The binder, a nanobody, covers a mostly helical surface of its target, a ChlI/MoxR AAA lid domain-containing protein from Verrucomicrobiales. Hydrophobic side chains form a patch there, with charged groups nearby.

Target sequence: MKTLIKEVANIRISDELRRYIVALSNATRSIEEVQLSASPRASLSLMKLSQALSLFEGRDFVTPETIQQVAPDVIAHRLVISPEAKFNGLTGRTIVETILEETPVPV

Starting nanobody: EVQLVESGGGLVQAGGSLRLSCVASGITYRFALAAWYRQPPGNERDWVATIIRDETFYADSVKGRFTVSRDNAKNTLYLQMNSLEPEDTATYYCWDGMEGIWGQGTLVTVSS

The predicted pose of the binder on its target:
């Protein structure tokens, strides 16, 4: 018998990658165009989604690439963006893409 | 508070079809990680299907017969069940992995 919940929880994620997830979530706090940044729940959700995707791709560990793939889906919806930034074409997704480009990726 | 409510269960003859729905209340975004499980009478809860972002995964026993999908505008997860067999009889549960919550279940009975 297979339970998705237990199998997802067994997917390994290194301390370096846990810190990377927190860094991605925290980066929204230093963006002037963001009026309300991502909460700590975003970090937990990013970890869960990264572990789940790793499981179904046949790995028993999370990679930086997996985190980068899922980060827009988790973080973008949690941002409140200033009206001026919205007028200029910024979205939660474009902000997350910029954060991903600018945040050092652990090796 | 987030709640999941399944519907669409019922009695159907073998070979028939049903579409189950799972509506999320209190969620303002999407089913990024969600699944269907089923519990046959007197047995353990078994995994049926999972949707992760845009990818879907199925238990071998339902491949080709069941399809999971979602409509984020309606905050709804679906399970289309075709070519039903008596062994598909179970209570079907919706699970949202982002919040870690279950629905109350909807009973599907497949008669021969």
């Amino acid at each position: 018998m297979k339970t998705l919940i237990k199998e997802v929880a067994n997917i390994r994620i290194s301390d370096e990658l846990r810190r990377y997830i927190v860094a991605l979530s925290n980066a929204t706090r230093s963006i002037e165009e963001v009026q309300l940044s991502a909460s700590p729940r975003a970090s937990l959700s990013l970890m869960k989604l990264s572990q789940a995707l790793s499981l179904f791709e046949g790995r028993d560990f999370v990679t930086p690439e997996t985190i980068q793939q899922v980060a827009p889906d988790v973080i973008a919806h949690r941002l409140v963006i200033s009206p001026e930034a919205k007028f200029n074409g910024l979205t939660g997704r474009t902000i997350v893409e910029t954060i991903l480009e600018e945040t050092p990726v652990p090796v | 508070e987030v709640q999941l409510v399944e519907s669409g269960g019922g009695l159907v003859q073998a070979g028939g079809s049903l579409r189950l729905s799972c509506v999320a209340s209190g969620i303002t975004y999407r089913f990024a990680l969600a699944a269907w499980y089923r519990q046959p009478p007197g047995n353990e809860r078994d995994w049926v299907a999972t949707i992760i972002r845009d990818e879907t995964f199925y238990a071998d026993s339902v491949k080709g017969r069941f399809t999971v999908s979602r409509d984020n505008a309606k905050n709804t997860l679906y399970l289309q069940m075709n070519s039903l067999e008596p062994e598909d009889t179970a209570t079907y549960y919706c699970w949202d992995g982002m919040e870690g919550i279950w629905g109350q279940g909807t009973l599907v009975t497949v008669s021969s």

All structures and binding effects here come from computation, not experiment. Numbering is sequential along each chain rather than by an antibody scheme, and residues belong to the binder unless marked as the target's. Each candidate is compared with the parent sequence, the best design so far.

## Candidate 1

What does F57D/E99D do, when Phe57 rests on target Phe56 and Glu99 forms a salt bridge with target Arg41?

Predicted affinity decreases, and the parent sequence stays. No reliable pose emerges, but aspartate probably replaces an aromatic contact poorly at 57 and may shorten the reach at 99.

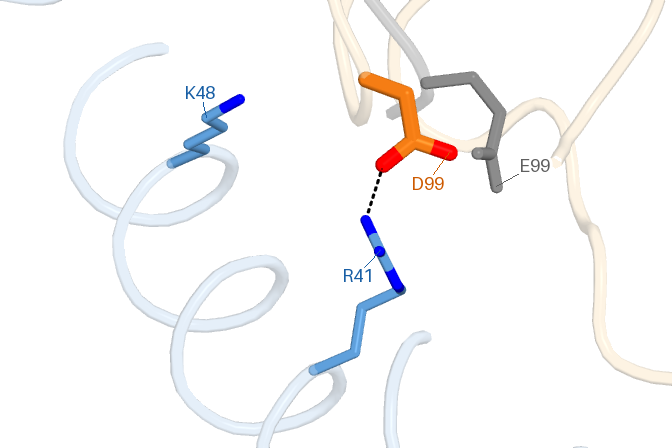
E99D beside target Arg41 and Lys48, with the old side chain gray, the new one orange and target residues blue. These views use one predicted model apiece and draw its polar contacts as dashes; some don't hold up in repeat predictions, and the text doesn't count them.

## Candidate 2

Leu33 touches target Ala52, and Ile52 meets target Ala52, Leu53 and Phe56. How does L33I/I52P fare?

The pair is predicted to destabilize the complex greatly and is dropped. Its contacts are uncertain. Proline may distort the CDR2 backbone, while isoleucine's different branching could spoil the fit at 33.

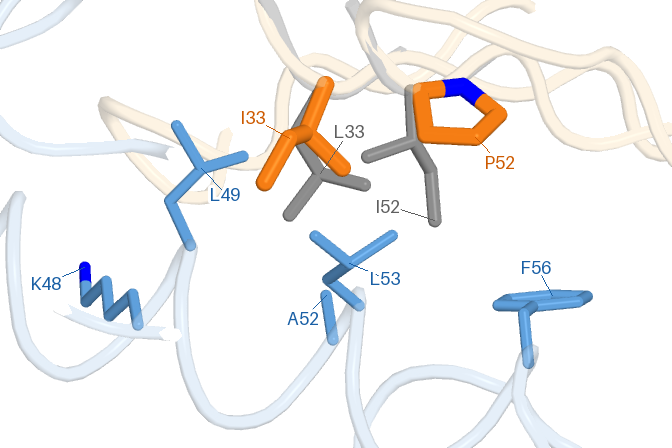
L33I/I52P overlaid on the parent pose, with target Ala52, Leu53 and Phe56.

## Candidate 3

What about T50N/I52F, which changes two residues lying against target Phe56?

Predicted affinity decreases sharply, so neither mutation is kept. Without a dependable pose the cause is open, though asparagine's polar amide may sit badly against the target's ring.

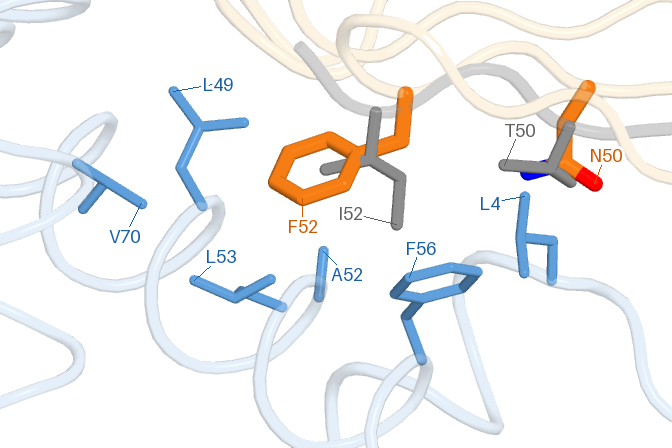
T50N/I52F near target Leu53, Phe56 and Val70.

## Candidate 4

Tyr29 has no lasting contact, whereas Ile52 sits on the hydrophobic patch. What follows from Y29E/I52Q?

A large decrease in predicted affinity leaves the parent sequence in place. The binder cannot be positioned reliably, but glutamine plausibly covers the patch less well than isoleucine.

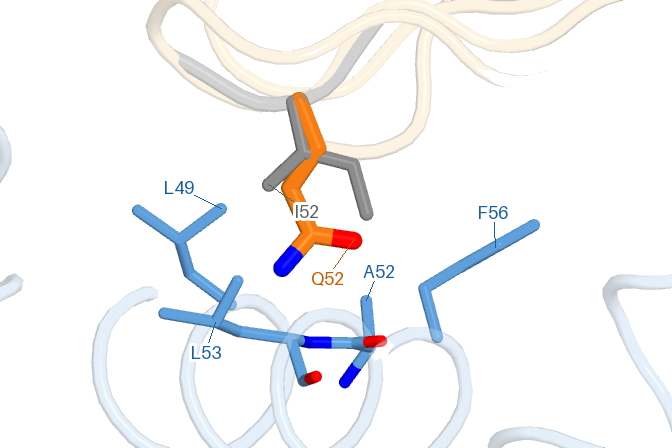
I52Q superimposed on the parent pose, with target Ala52, Leu53 and Phe56.

## Candidate 5

How does R30V/G97D affect binding, given that Arg30 packs and hydrogen-bonds with target His77 and Gly97 grazes target Lys48?

It is predicted to destabilize the complex severely and is discarded. The pose is unresolved. Valine cannot make arginine's side-chain hydrogen bond, and aspartate may be costly to bury at 97.

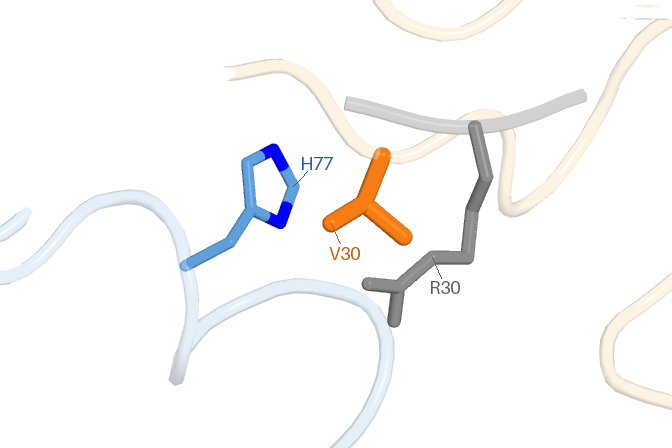
R30V next to target His77.

## Candidate 6

Tyr29 makes no steady contact, and Met98 leans on target Ser45. What does Y29F/M98L bring?

Predicted affinity increases, and this becomes the parent sequence. Leu98 still leans on target Ser45 and Phe29 gains no regular partner, so the contacts do not explain the gain.

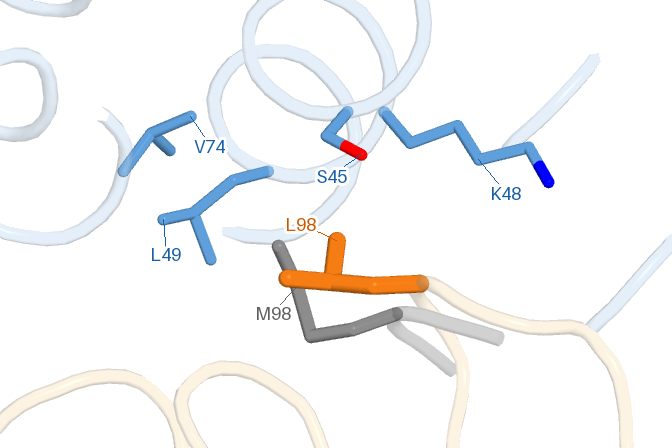
M98L among target Ser45, Lys48, Leu49 and Val74.

## Candidate 7

What happens with A34V/I52Y/E55K, where Ala34 lacks a stable contact, Ile52 covers the hydrophobic patch and Glu55 lies near the like charge of target Glu57?

The trio is predicted to stabilize the complex and is carried forward. Tyr52 packs against target Leu53, Gln69, Val70 and Asp73, hydrogen-bonding to that aspartate and to the target's Gln69 backbone. Lys55 forms a salt bridge with target Glu57.

The pose shifts: Leu33 reaches target Leu53 and Phe56, Tyr37 bonds to the backbone of target Thr3, and Arg53 loses some packing. Turning repulsion into attraction and adding a ring with a polar tip probably both help, although no mutation is tested alone.

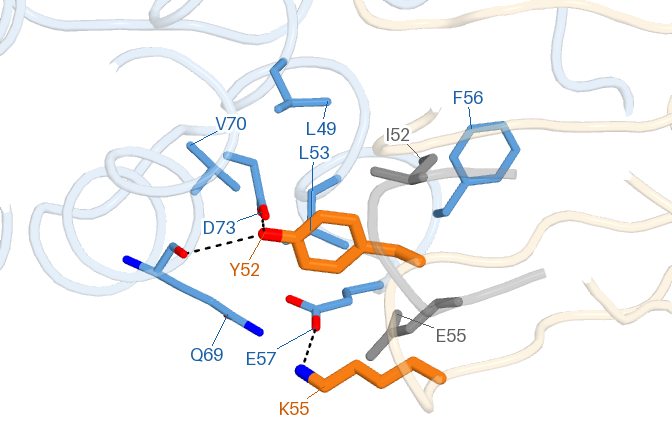
I52Y/E55K with target Leu53, Glu57, Gln69, Val70 and Asp73.

## Candidate 8

Arg53 bonds to the target's Gln69 backbone and pairs with target Asp73, though close to positively charged target Arg93. Leu98 now only brushes target Ser45, Leu49, Val74 and His77. Where does R53L/L98I lead?

Predicted affinity decreases steeply, and both mutations are dropped. No trustworthy pose results, but losing arginine's polar bonds may outweigh any relief from repulsion.

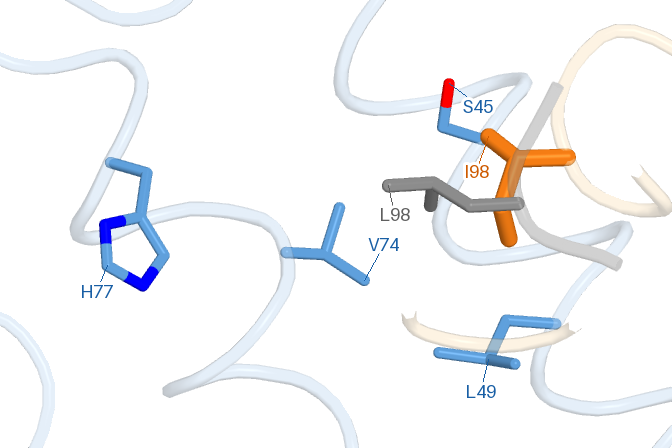
L98I beside target Ser45, Leu49, Val74 and His77.

## Candidate 9

What comes of Y52E/F57W/L98R, when Tyr52 bonds to target Asp73, Phe57 lies on target Phe56 and Glu57, and Leu98 makes glancing contacts?

The set is predicted to destabilize the complex strongly and is not kept. Its geometry is uncertain, though glutamate at 52 would likely repel target Asp73 and forfeit the ring's packing.

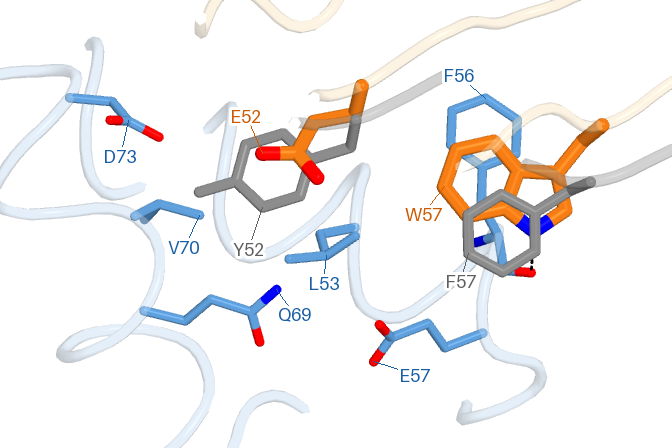
Y52E/F57W near target Phe56, Glu57 and Asp73.

## Candidate 10

With those same contacts in play, how does Y52D/F57H/L98S compare with the parent sequence?

Predicted affinity decreases greatly, and the parent sequence stands. There is no reliable structure to inspect. An acid facing target Asp73 and less hydrophobic residues at 57 and 98 could all contribute.

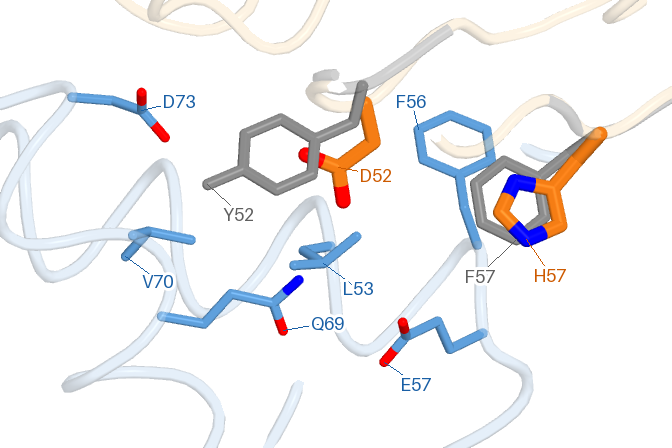
Y52D/F57H overlaid on the parent pose, with target Phe56, Glu57 and Asp73.

## Candidate 11

Thr50 touches target Phe56, and Leu98 skims the area around target Ser45. What is the effect of T50S/L98G?

It is predicted to destabilize the complex substantially and is set aside. Ser50 keeps its contact and Phe57 gains target Leu53, but Trp95 and Trp102 leave target Ile5, and Tyr37 loses its hydrogen bond. Flexible glycine may loosen CDR3, with effects beyond its own position.

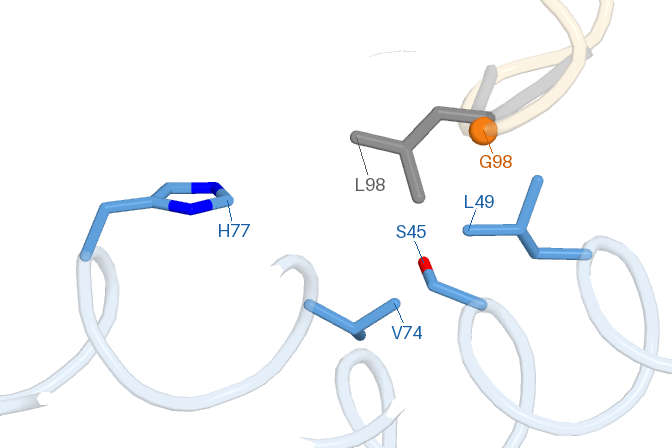
L98G with target Ser45, Leu49, Val74 and His77.

## Candidate 12

What does R30N/R53S/L98I do, with Arg30 on target His77, Arg53 bonded to target Gln69 and Asp73, and Leu98 lightly engaged?

Predicted affinity decreases markedly, so nothing carries forward. Neither Asn30 nor Ser53 holds a contact, and Ile98 only grazes target Ser45 and Lys48. The shorter side chains probably cannot span the gaps that the arginines bridge.

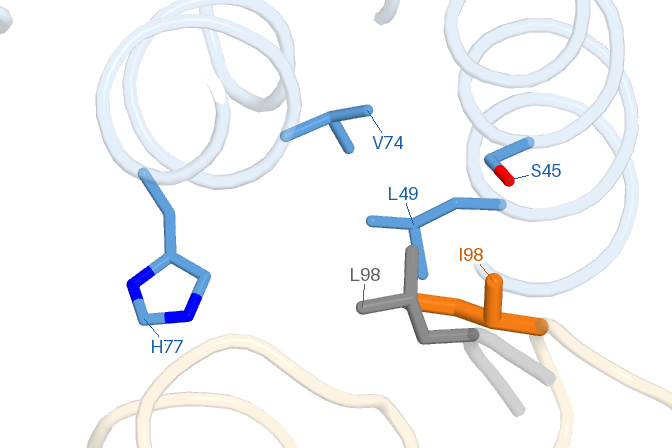
L98I near target Ser45, Leu49, Val74 and His77.

## Candidate 13

Neither Phe31 nor Gly97 consistently touches the target in the parent sequence. How does F31M/G97L fare?

Predicted affinity increases, giving a new parent sequence. Leu97 packs against target Lys48, Leu49 and Ala52, and its backbone hydrogen-bonds to that lysine. Tyr52 and Leu98 gain packing, while Leu33 loses some and Tyr37 and Tyr52 lose their bonds to the target backbone. Leucine likely covers unused hydrophobic surface, although Met31, with no steady contact, could act indirectly.

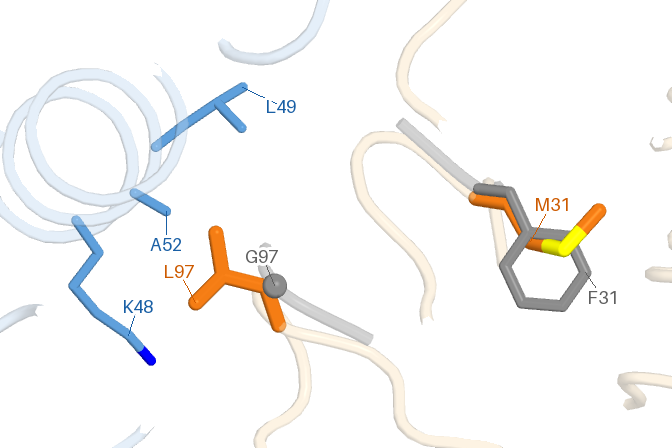
F31M/G97L with target Lys48, Leu49 and Ala52.

## Candidate 14

Arg30 meets target His77, Leu98 meets target Ser45, and Tyr52 lies on target Leu49, Leu53 and Val70 while bonding to target Asp73. What follows from R30S/Y52W/L98Q?

The combination is predicted to destabilize the complex heavily and is discarded. Trp52 retains the hydrogen bond, and the Gln98 backbone bonds to target Lys48. However, Ser30 has no lasting partner, Trp52 misses target Leu49 and Leu33 leaves target Ala52, so lost packing may be responsible.

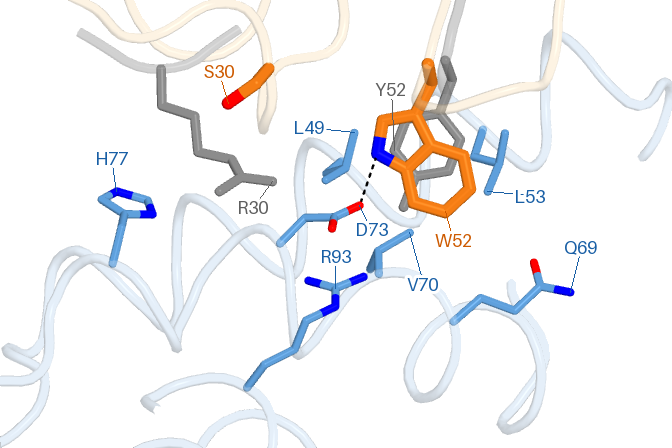
R30S/Y52W near target Leu49, Leu53, Asp73 and His77.

## Candidate 15

What about T28S/Y52I, where Thr28 has no regular contact and Tyr52 spans from target Leu49 to target Asp73?

The decrease in predicted affinity is large, and the parent sequence stays. Ile52 touches target Leu53 and Phe56 without a hydrogen bond, while Leu33 and Leu97 both lose target Ala52. Since Ser28 remains unengaged, removing tyrosine is the likelier cause.

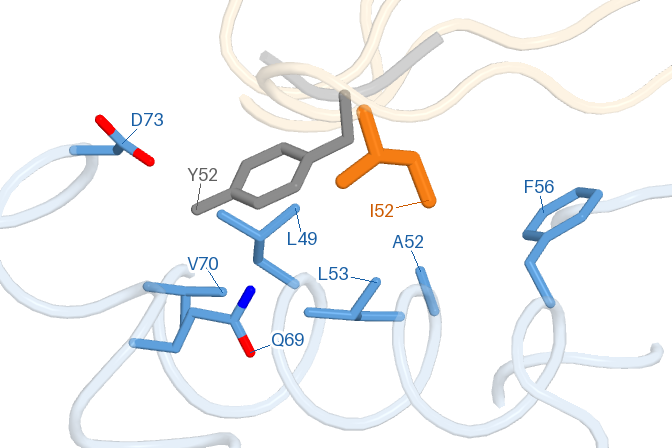
Y52I among target Ala52, Leu53, Phe56 and Asp73.

## Candidate 16

Tyr52 bonds to target Asp73, and Phe57 covers target Leu53, Phe56 and Glu57. What does Y52I/F57Y do?

The pair is predicted to destabilize the complex greatly and is dropped. Ile52 contacts target Leu49 and Leu53, Tyr57 keeps only target Phe56, and Leu97 again loses target Ala52. This too suggests that Tyr52 matters, though Tyr57 may add to the cost.

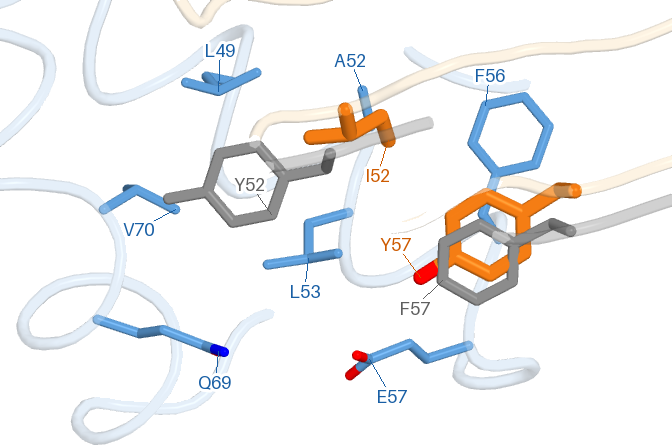
Y52I/F57Y with target Leu49, Leu53, Phe56 and Glu57.

## The resulting design

Candidate 13 is the best overall. It carries Y29F/F31M/A34V/I52Y/E55K/G97L/M98L, and its predicted affinity is far higher than the starting nanobody's, with a confidently modelled interface.

Its sequence: EVQLVESGGGLVQAGGSLRLSCVASGITFRMALVAWYRQPPGNERDWVATIYRDKTFYADSVKGRFTVSRDNAKNTLYLQMNSLEPEDTATYYCWDLLEGIWGQGTLVTVSS

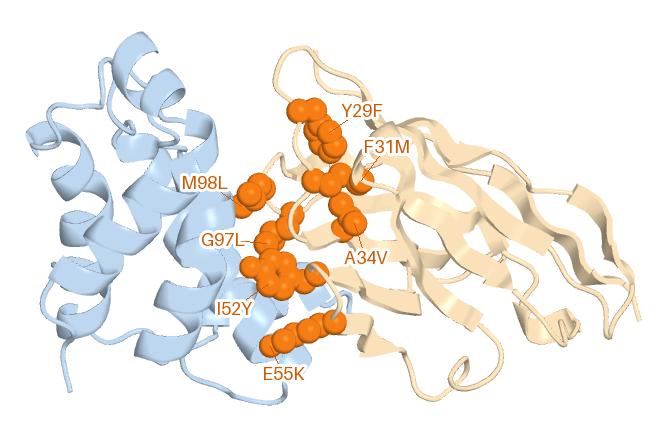
The whole final complex, with the target pale blue, the binder pale orange and side chains that differ from the start as orange spheres.

## What does this target want from a binder?

The predictions favor broad hydrophobic coverage with matched polar groups beside it. Leu33, Trp47, Thr50 and Phe57 surround target Phe56, Trp95 and Trp102 cover target Ile5, and leucines at 97 and 98 follow the target helix from Ser45 to Ala52. At 52 they favor tyrosine, whose ring packs while its hydroxyl reaches target Asp73. Long, positive side chains suit 53 and 55, opposite target Asp73 and Glu57, and Arg30 reaches target His77.

The predictions disfavor acids near those target acids, replacing Tyr52 or Phe57, shortening Arg30 or Arg53, and small, polar or beta-branched residues at 98. Because every candidate combines mutations, each of these preferences remains an inference.